The target here is the CRP-like protein Clp from Pseudomonadota, a member of a family best known for switching genes on and off. The binder is an 84-residue minibinder. Everything below, structures and outcomes alike, is a model's judgment of the interface; nothing was measured at the bench.

Target sequence: MPTQDDPTLAQELTQLYPALDGLDSARLERTLSQAQVVRLPAGTPLFGEGAPCRQFPFVLEGAIRVAKLGDGRELQLYRVTPGESCVLTSSCLVGRRDYPATGVVEQDVRLVVLPLPLFDELMATHAPFRQYVFSLFAERLTELMSLVEAVAFHRLDRRVAGALLGKGRVVHATHQQLADELGSVREIVTRVLRSYSDQGLVRLGRGSIEVLDAAGLRRIADGG

Starting binder sequence: MIRIDEFTDEEAMEYIEEAIFIAEEMFQFFVAFFEYFRERRKGKDDGDGDEVKEFFEMMAEFFEILLLAAKAAFEIFWEFIEER

Predicted structure:
Amino acid sequence: MPTQDDPTLAQELTQLYPALDGLDSARLERTLSQAQVVRLPAGTPLFGEGAPCRQFPFVLEGAIRVAKLGDGRELQLYRVTPGESCVLTSSCLVGRRDYPATGVVEQDVRLVVLPLPLFDELMATHAPFRQYVFSLFAERLTELMSLVEAVAFHRLDRRVAGALLGKGRVVHATHQQLADELGSVREIVTRVLRSYSDQGLVRLGRGSIEVLDAAGLRRIADGG
Amino acid sequence: MIRIDEFTDEEAMEYIEEAIFIAEEMFQFFVAFFEYFRERRKGKDDGDGDEVKEFFEMMAEFFEILLLAAKAAFEIFWEFIEER
């Protein structure tokens, strides 16, 4: 019997996954008695695209790399490390679908693996676990927004800088007018201009944009 | 976060592919949990109203981001055409 100062498997699990707090000790121990503790070396396939989705792993040690294969190449999606979970596994378990991607052990793992009936029981009866699953998707939504912003900025910053340099020291144009000129959306032009303002390259006014550092804007316009 | 001036065109395309897959992942999430909440309402209701509200709020935010992403992708495509 472990002492109060030594972490048990249950204590280690709840420290990494606080969403399991609030299960009483008997219930948590029963859950763990029905789960499997699995150790897998780096390189081991954990799940494959199209494989049955029937287990939910908690990661205690190591890392899992999740990737999607297509047309002879691999799109690496994300990594799952201790205290995290694979959102695809949550989705396919709830939806009773096969895995939509591949998971491979990247660094030797120690997992606590819940079979589907235990996952279902937690989802149905333990609100903190449902909220944890929702948080996995909220994190993905945040990442989607970041990727959209990165793509939207990709070429537009050069063109905004060039347009400003071509219009004199004080540019009398709205963000919408610049967006129309550049074939862009006002919201994205606004983000580019705010980035320039944060860098001290421009000062934003009502209906005007003052160029504070033309050399800086020229470096952006030249790609460099 | 990611610096724009450090992107190549190839890197931008990889980000688009990641964005598309994440959007598909989010769509599958909403389908799965929509069915989950529908089944719970058939059997029993109560006590879960806040979760249903949070789900639909996340759904609304997701679709707003999809619209912005579609506009951004279209603008990048159109900008590419104009540079030729």

In the starting model, two binder helices lay against a largely greasy strip of the target, lined by Phe134, Phe137, Leu141, Leu144, Met145, Val148 and Val151. Arginines, among them Arg130, Arg140 and Arg155, sat in and around it. Binder helix 1 supplied Tyr15, Met26, Phe29 and Phe33, while helix 2 added Met58, Phe62, Ile65 and Ile76. Acidic residues such as Asp9 and Glu51 paired with target arginines near the rim.

Each variant below was built on the best design so far, called the reference, and replaced it only if predicted to bind better.

The first variant was Met26Arg/Glu51Ser. Met26, in helix 1, touched the target's Phe137, Arg140 and Leu141; Glu51, at the start of helix 2, formed a salt bridge with Arg130. Following these changes, the target was predicted to be bound far worse than by the reference, and the model settled on no reliable pose. Arginine probably put a positive charge beside Arg140, while serine gave up the charge that had paired with Arg130.

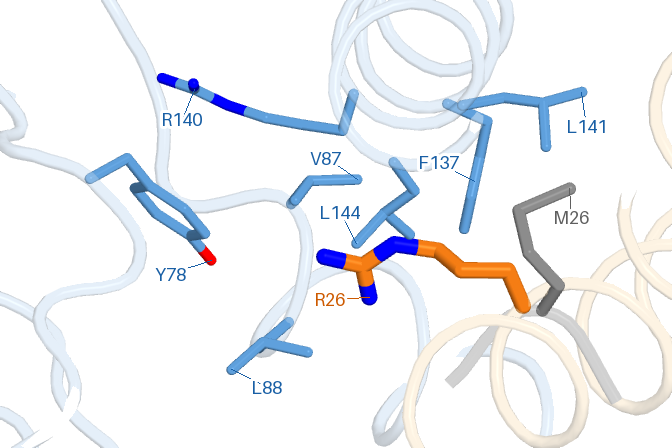
Met26Arg on binder helix 1, with the old side chain in gray, the new one in orange and target residues including Phe137, Arg140 and Leu141 in blue. Dashes in these pictures mark polar contacts in a single prediction; a bond that most other predictions lack is treated as absent in the text.

Next came Phe29Ala/Ile76Arg. Phe29 lay on the target's Phe134 and Phe137, and Ile76, in helix 2, on Val151. In terms of binding the target, the pair presumably made the binder inferior to the reference, again without a dependable pose. Alanine is much smaller than phenylalanine, and arginine brings charge to a greasy spot; either could have hurt.

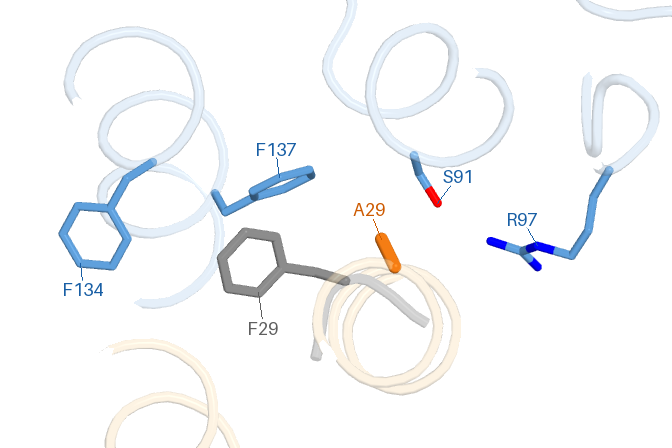
Phe29Ala on binder helix 1, near the target's Phe134 and Phe137.

Asp9Thr/Tyr36Trp touched both ends of helix 1. Asp9 hydrogen-bonded to the target's His154 and paired with Arg155; Tyr36 hydrogen-bonded to the backbone of Met123 and rested on Arg130. Relative to the reference, these changes were predicted to make the binder a roughly equivalent binder of the target. The pose shifted. Thr9 held no lasting contact, whereas Trp36 covered Met123, Ala124 and Arg130, so its larger ring system may have offset what was lost.

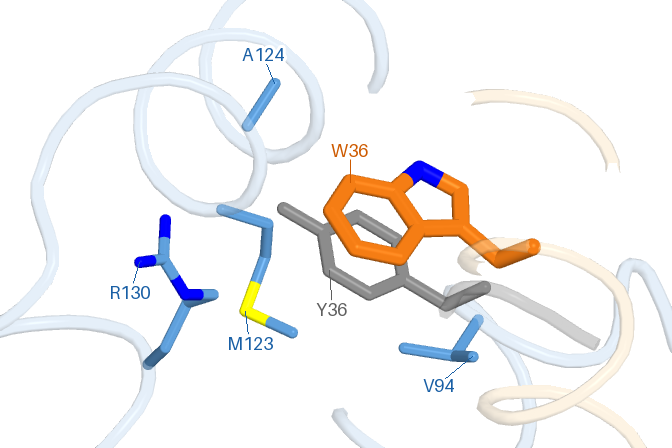
Tyr36Trp on binder helix 1, beside the target's Met123, Ala124 and Arg130.

Ile22Glu/Glu25Ile swapped the character of two helix 1 positions. Ile22 had touched the target's Glu143 and Leu144, and Glu25 had touched Leu88. Following the swap, the target was predicted to be bound about as well as by the reference. Glu22 paired with Arg140 and kept Leu144, while Ile25 kept Leu88 and added Pro100. A new charge pair and a new greasy contact were perhaps balanced by the loss of greasy surface at position 22.

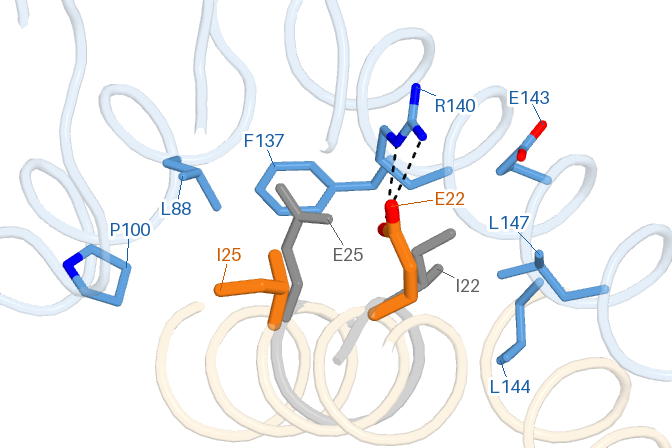
Ile22Glu and Glu25Ile on binder helix 1, near the target's Leu88, Pro100, Arg140 and Leu144.

In Tyr15Asn/Phe33Glu, two aromatic residues of helix 1 were replaced. Tyr15 lay on the target's Leu147, and Phe33 sat among Val94, Met123, Val133 and Phe134. In terms of binding the target, the variant was presumably far inferior to the reference, with no trustworthy pose. Glutamate's charge is a poor match for that greasy pocket, though the smaller, polar Asn15 may share the blame.

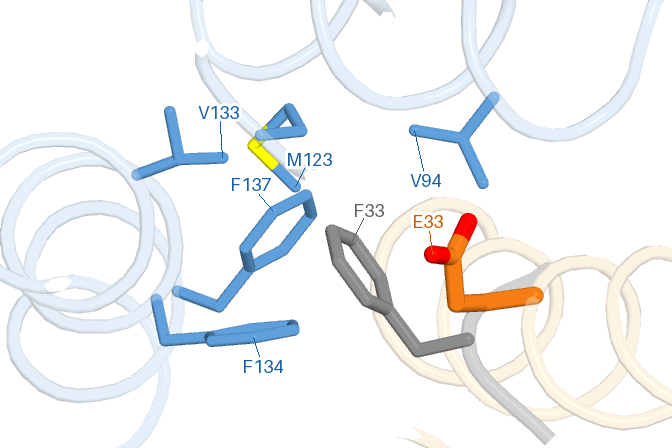
Phe33Glu on binder helix 1, facing the target's Val94, Met123, Val133 and Phe134.

Tyr15Phe/Leu68Gln made a gentler change at position 15, removing only the hydroxyl from the residue on Leu147. Leu68, in helix 2, touched the target's Met145. Relative to the reference, the variant was predicted to be a poorer binder of the target, and its pose was uncertain. Polar glutamine suits Met145 less well than leucine, but the two effects cannot be separated.

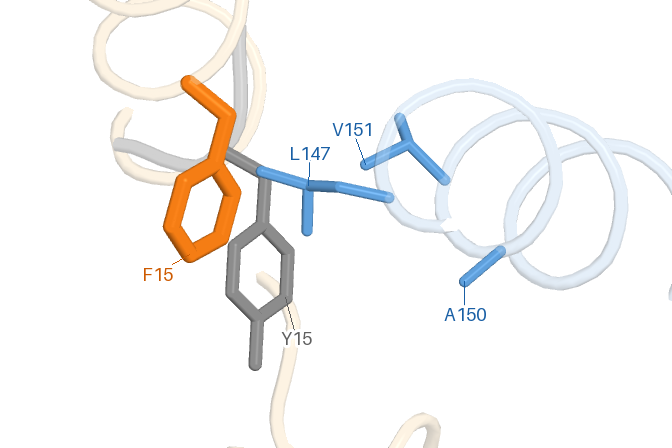
Tyr15Phe on binder helix 1, near the target's Leu147, Ala150 and Val151.

Phe7Lys/Leu68Gln paired the same helix 2 change with one in the N-terminal loop, where Phe7 rested on the target's Ala150. Following these changes, the target was predicted to be bound worse than by the reference, once more without a firm pose. Lysine's charge is a weak substitute for an aromatic ring against alanine, and Gln68 may have contributed.

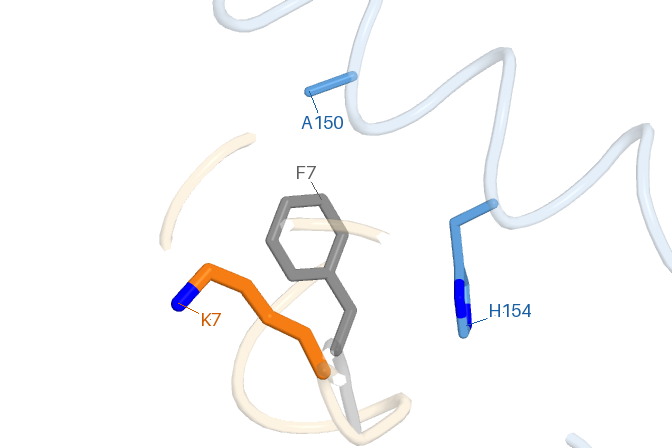
Phe7Lys in the binder's N-terminal loop, near the target's Ala150 and His154.

Ala23Leu/Arg40Leu put leucine at two helix 1 positions. Ala23 was close to the target's Leu144 but made little of it, and Arg40 sat near Arg130, a meeting of like charges. In terms of binding the target, the pair presumably made the binder far superior to the reference, and it became the new reference. Leu23 now covered Leu144, and Leu40 reached Asp120, Met123 and Ala124. The pose also shifted: Phe7's backbone hydrogen-bonded to His154, and Tyr36 to Asp120. Added greasy surface and relief from the charge clash are likely reasons.

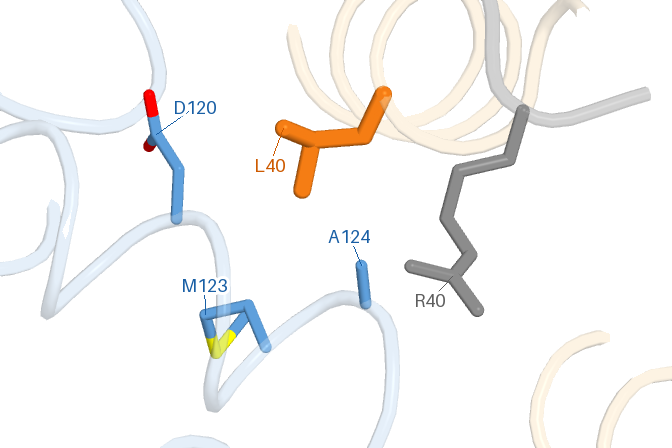
Arg40Leu on binder helix 1, with the old binder laid onto the new pose, beside the target's Asp120, Met123 and Ala124.

Ile2Lys/Phe62Glu followed. Ile2, near the N-terminus, touched the target's Leu147 and Ala150; Phe62, in helix 2, covered Phe134, Phe137, Ala138 and Leu141. Relative to the reference, the variant was predicted to be a poorer binder of the target. Lys2 found no stable partner, and Glu62 kept only Phe134, consistent with charge fitting badly among greasy residues.

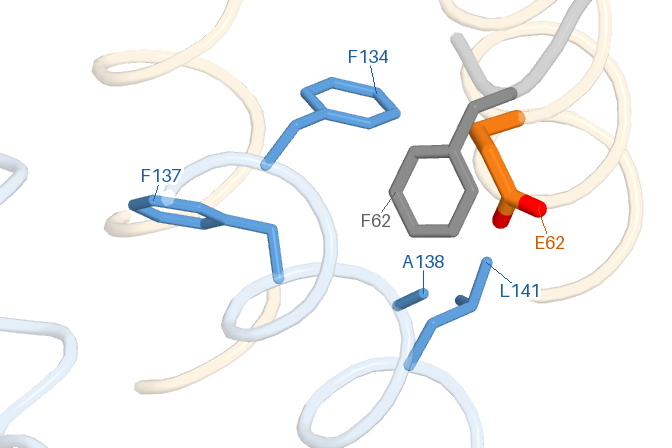
Phe62Glu on binder helix 2, near the target's Phe134, Phe137, Ala138 and Leu141.

Tyr15Glu/Phe62Glu combined the same helix 2 change with a charge in place of the tyrosine on Leu147. Following these changes, the target was predicted to be bound far worse than by the reference. Glu15 still touched Leu147, and Glu62 held Phe134 and Ala138, but Asp9 lost its hydrogen bond to His154. Two acids against greasy surface is the likeliest problem.

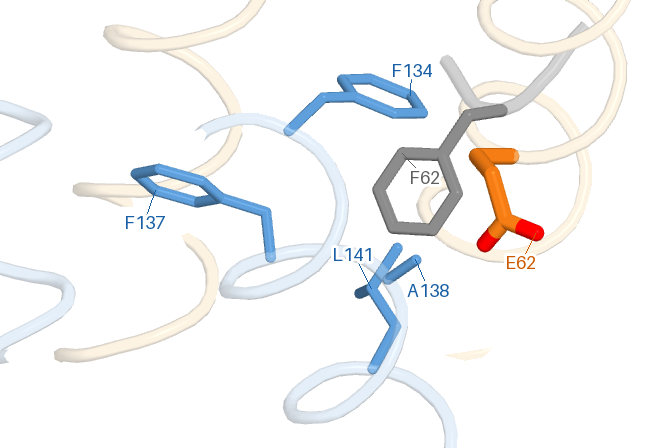
Phe62Glu, here modelled alongside Tyr15Glu, near the target's Phe134, Phe137, Ala138 and Leu141.

Phe62Met/Glu83Gln tried a greasy replacement for the same phenylalanine. Near the end of helix 2, Glu83 formed salt bridges with the target's Arg155 and Arg159. In terms of binding the target, the variant was presumably about on par with the reference. Met62 kept Phe134, Ala138 and Leu141, losing only Phe137. Neutral Gln83 had almost no contact left, so those salt bridges may have added little overall.

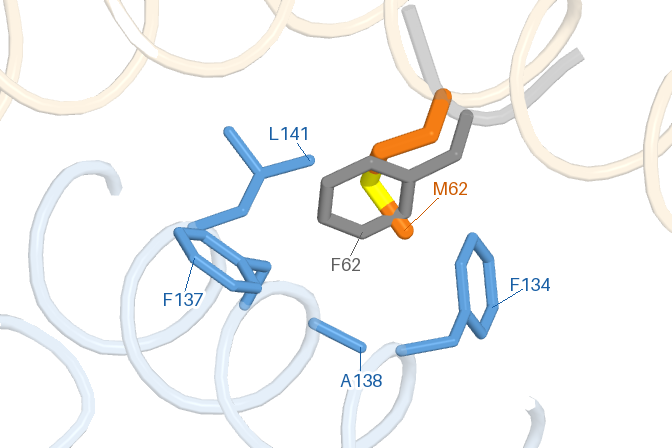
Phe62Met on binder helix 2, near the target's Phe134, Phe137, Ala138 and Leu141.

Glu25Val/Phe29Gly changed two neighboring turns of helix 1. Glu25 touched the target's Leu88 and Pro100 and paired with Arg97; Phe29 touched Ser91, Val94 and Phe137. Relative to the reference, these changes were predicted to make the binder a better binder of the target, and the variant was carried forward. Val25 kept Leu88 and Pro100, and the backbones of both new residues hydrogen-bonded to Ser91. Losing the bulky ring perhaps allowed a closer approach, though the contacts do not prove it.

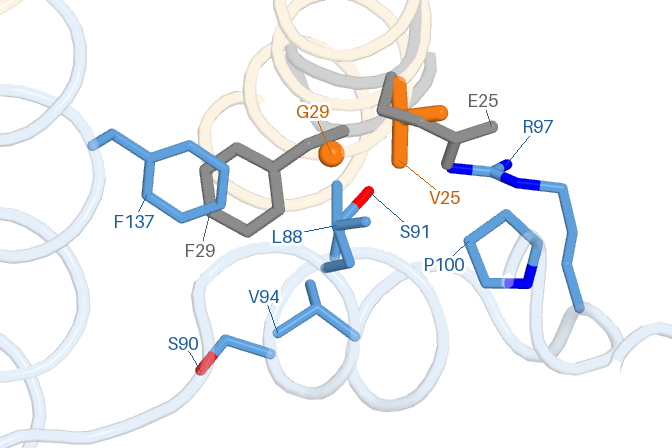
Glu25Val and Phe29Gly on binder helix 1, near the target's Leu88, Ser91, Val94, Pro100 and Phe137.

Val25Ile/Phe80Leu enlarged the new valine slightly and removed an aromatic ring from helix 2, where Phe80 lay on the target's Arg155. Following these changes, the target was predicted to be bound worse than by the reference. Ile25 kept every contact of Val25, and Leu80 still touched Arg155. The contacts explain little here, beyond the loss of an aromatic ring beside an arginine.

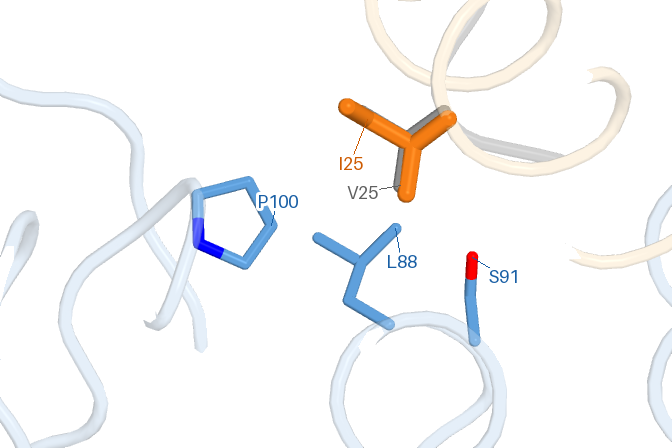
Val25Ile on binder helix 1, near the target's Leu88, Ser91 and Pro100.

Met26Ile/Ala69Thr returned to position 26, where methionine touched Phe137, Arg140 and Leu141. Ala69, in helix 2, touched the target's Met145. In terms of binding the target, the variant was presumably superior to the reference, and it took over that role. Ile26 kept Phe137 and Arg140 but let go of Leu141, which Thr69 picked up while holding Met145. The slightly larger threonine may have helped, but the two changes were not tested apart.

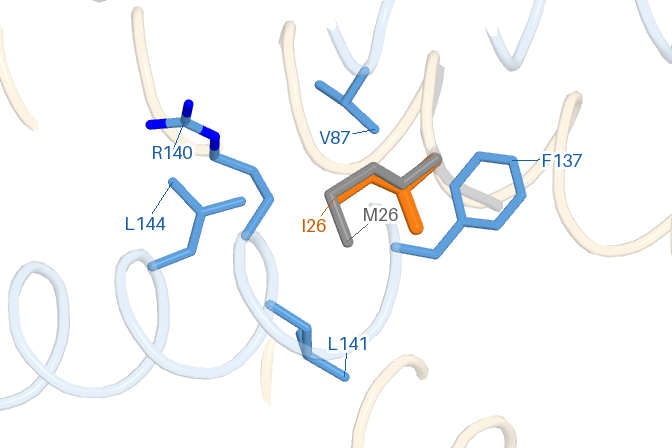
Met26Ile on binder helix 1, near the target's Phe137, Arg140 and Leu141.

Ile4Val/Ile76Leu made two conservative changes. Ile4, in the N-terminal loop, had no stable target contact, and Ile76 rested on Val151 and Ala152. Relative to the reference, the variant was predicted to be an equivalent binder of the target, give or take. Val4 remained out of contact, and Leu76 added Val148 to its old partners. One greasy side chain had simply replaced another of similar size.

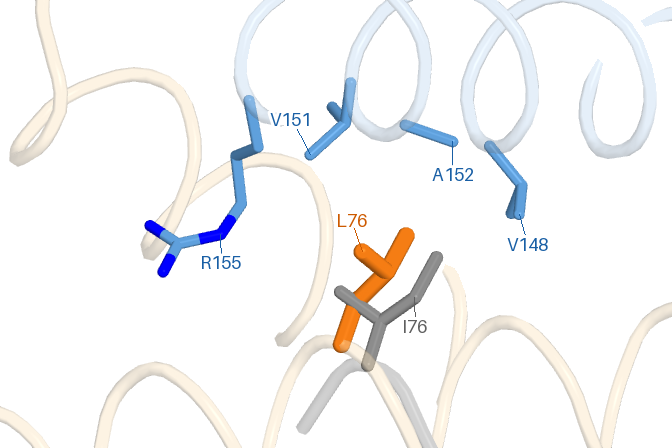
Ile76Leu on binder helix 2, near the target's Val148, Val151 and Ala152.

Phe7Asn/Leu23Thr swapped two greasy residues for smaller, polar ones. Phe7 touched the target's Ala150, Val151 and His154, with a backbone hydrogen bond to His154, and Leu23 covered Leu144. Following these changes, the target was predicted to be bound far worse than by the reference. Neither new residue held a steady contact, and Asp9 lost its hydrogen bond to His154. The loss of greasy surface at both sites is a plausible cause.

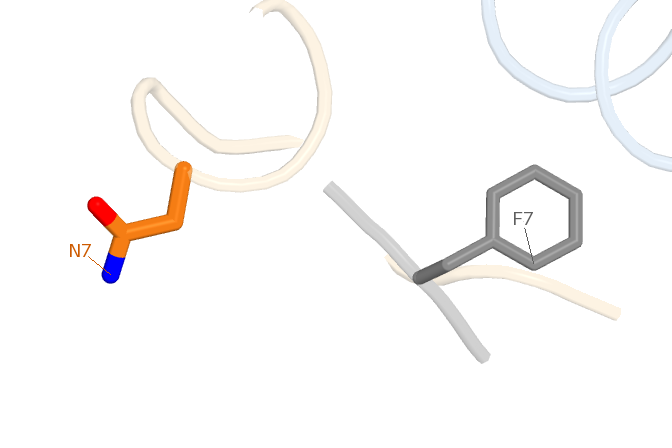
Phe7Asn in the binder's N-terminal loop, with the old binder laid onto the new pose and no target residue close by.

Gln28Ile/Phe33Thr came next. Gln28 lay on the target's Arg97, and Phe33 on Met123, Arg130, Val133 and Phe134. In terms of binding the target, the variant was presumably far inferior to the reference, and no pose was convincing. Threonine is too small to replace the phenylalanine's greasy surface; what Ile28 did is unclear.

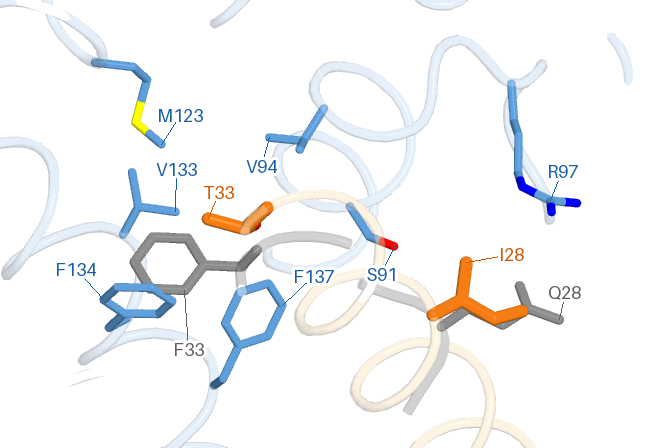
Gln28Ile and Phe33Thr on binder helix 1, near the target's Arg97, Met123, Val133 and Phe134.

The last variant, Asp9Glu/Phe33Leu, kept the charge at one site and the greasiness at the other. Asp9 hydrogen-bonded to His154 and paired with Arg158; Phe33 had the same four partners as before. Relative to the reference, the variant was predicted to be a poorer binder of the target. Glu9 paired with Arg155 and Arg158 but lost His154. Leu33 kept Phe134, exchanging its other partners for Val94 and Phe137, so the missing ring may matter.

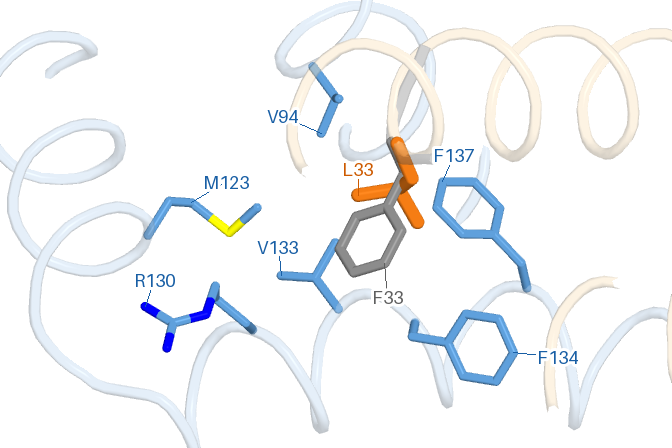
Phe33Leu on binder helix 1, near the target's Val94, Met123, Arg130, Val133, Phe134 and Phe137.

The best design overall was therefore the Met26Ile/Ala69Thr variant, which also carried Ala23Leu, Arg40Leu, Glu25Val and Phe29Gly. It was predicted to bind far better than the starting design, with a confident interface.

Final binder sequence: MIRIDEFTDEEAMEYIEEAIFILEVIFQGFVAFFEYFRELRKGKDDGDGDEVKEFFEMMAEFFEILLLTAKAAFEIFWEFIEER

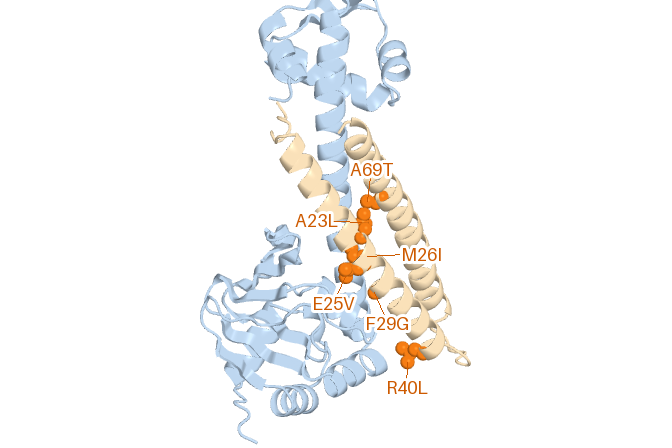
The whole final complex, with the target in pale blue, the binder in pale orange and the side chains that differ from the start shown as orange spheres.

For this target, the predictions favor a binder that covers the greasy strip with greasy side chains. Position 33 looks most demanding: glutamate, threonine and leucine all came out worse than phenylalanine, though always alongside another change. Position 62 tolerated methionine, while both variants with glutamate there fell behind. Leucine at 23 and 40 came with the largest gain, and isoleucine or leucine served equally at 76. Phenylalanine at 7 and tyrosine at 15 also look worth keeping, with the same caution about paired changes.

Shape matters as well as greasiness. Valine at 25, glycine at 29, isoleucine at 26 and threonine at 69 all arrived in improved pairs, so their separate shares are unknown. At the rim, acids can pair with the target's arginines, but losing such pairs at 9 or 83 did not always cost much. What the predictions most advise against is a charge set into the greasy strip, or a positive charge placed next to the target's own arginines.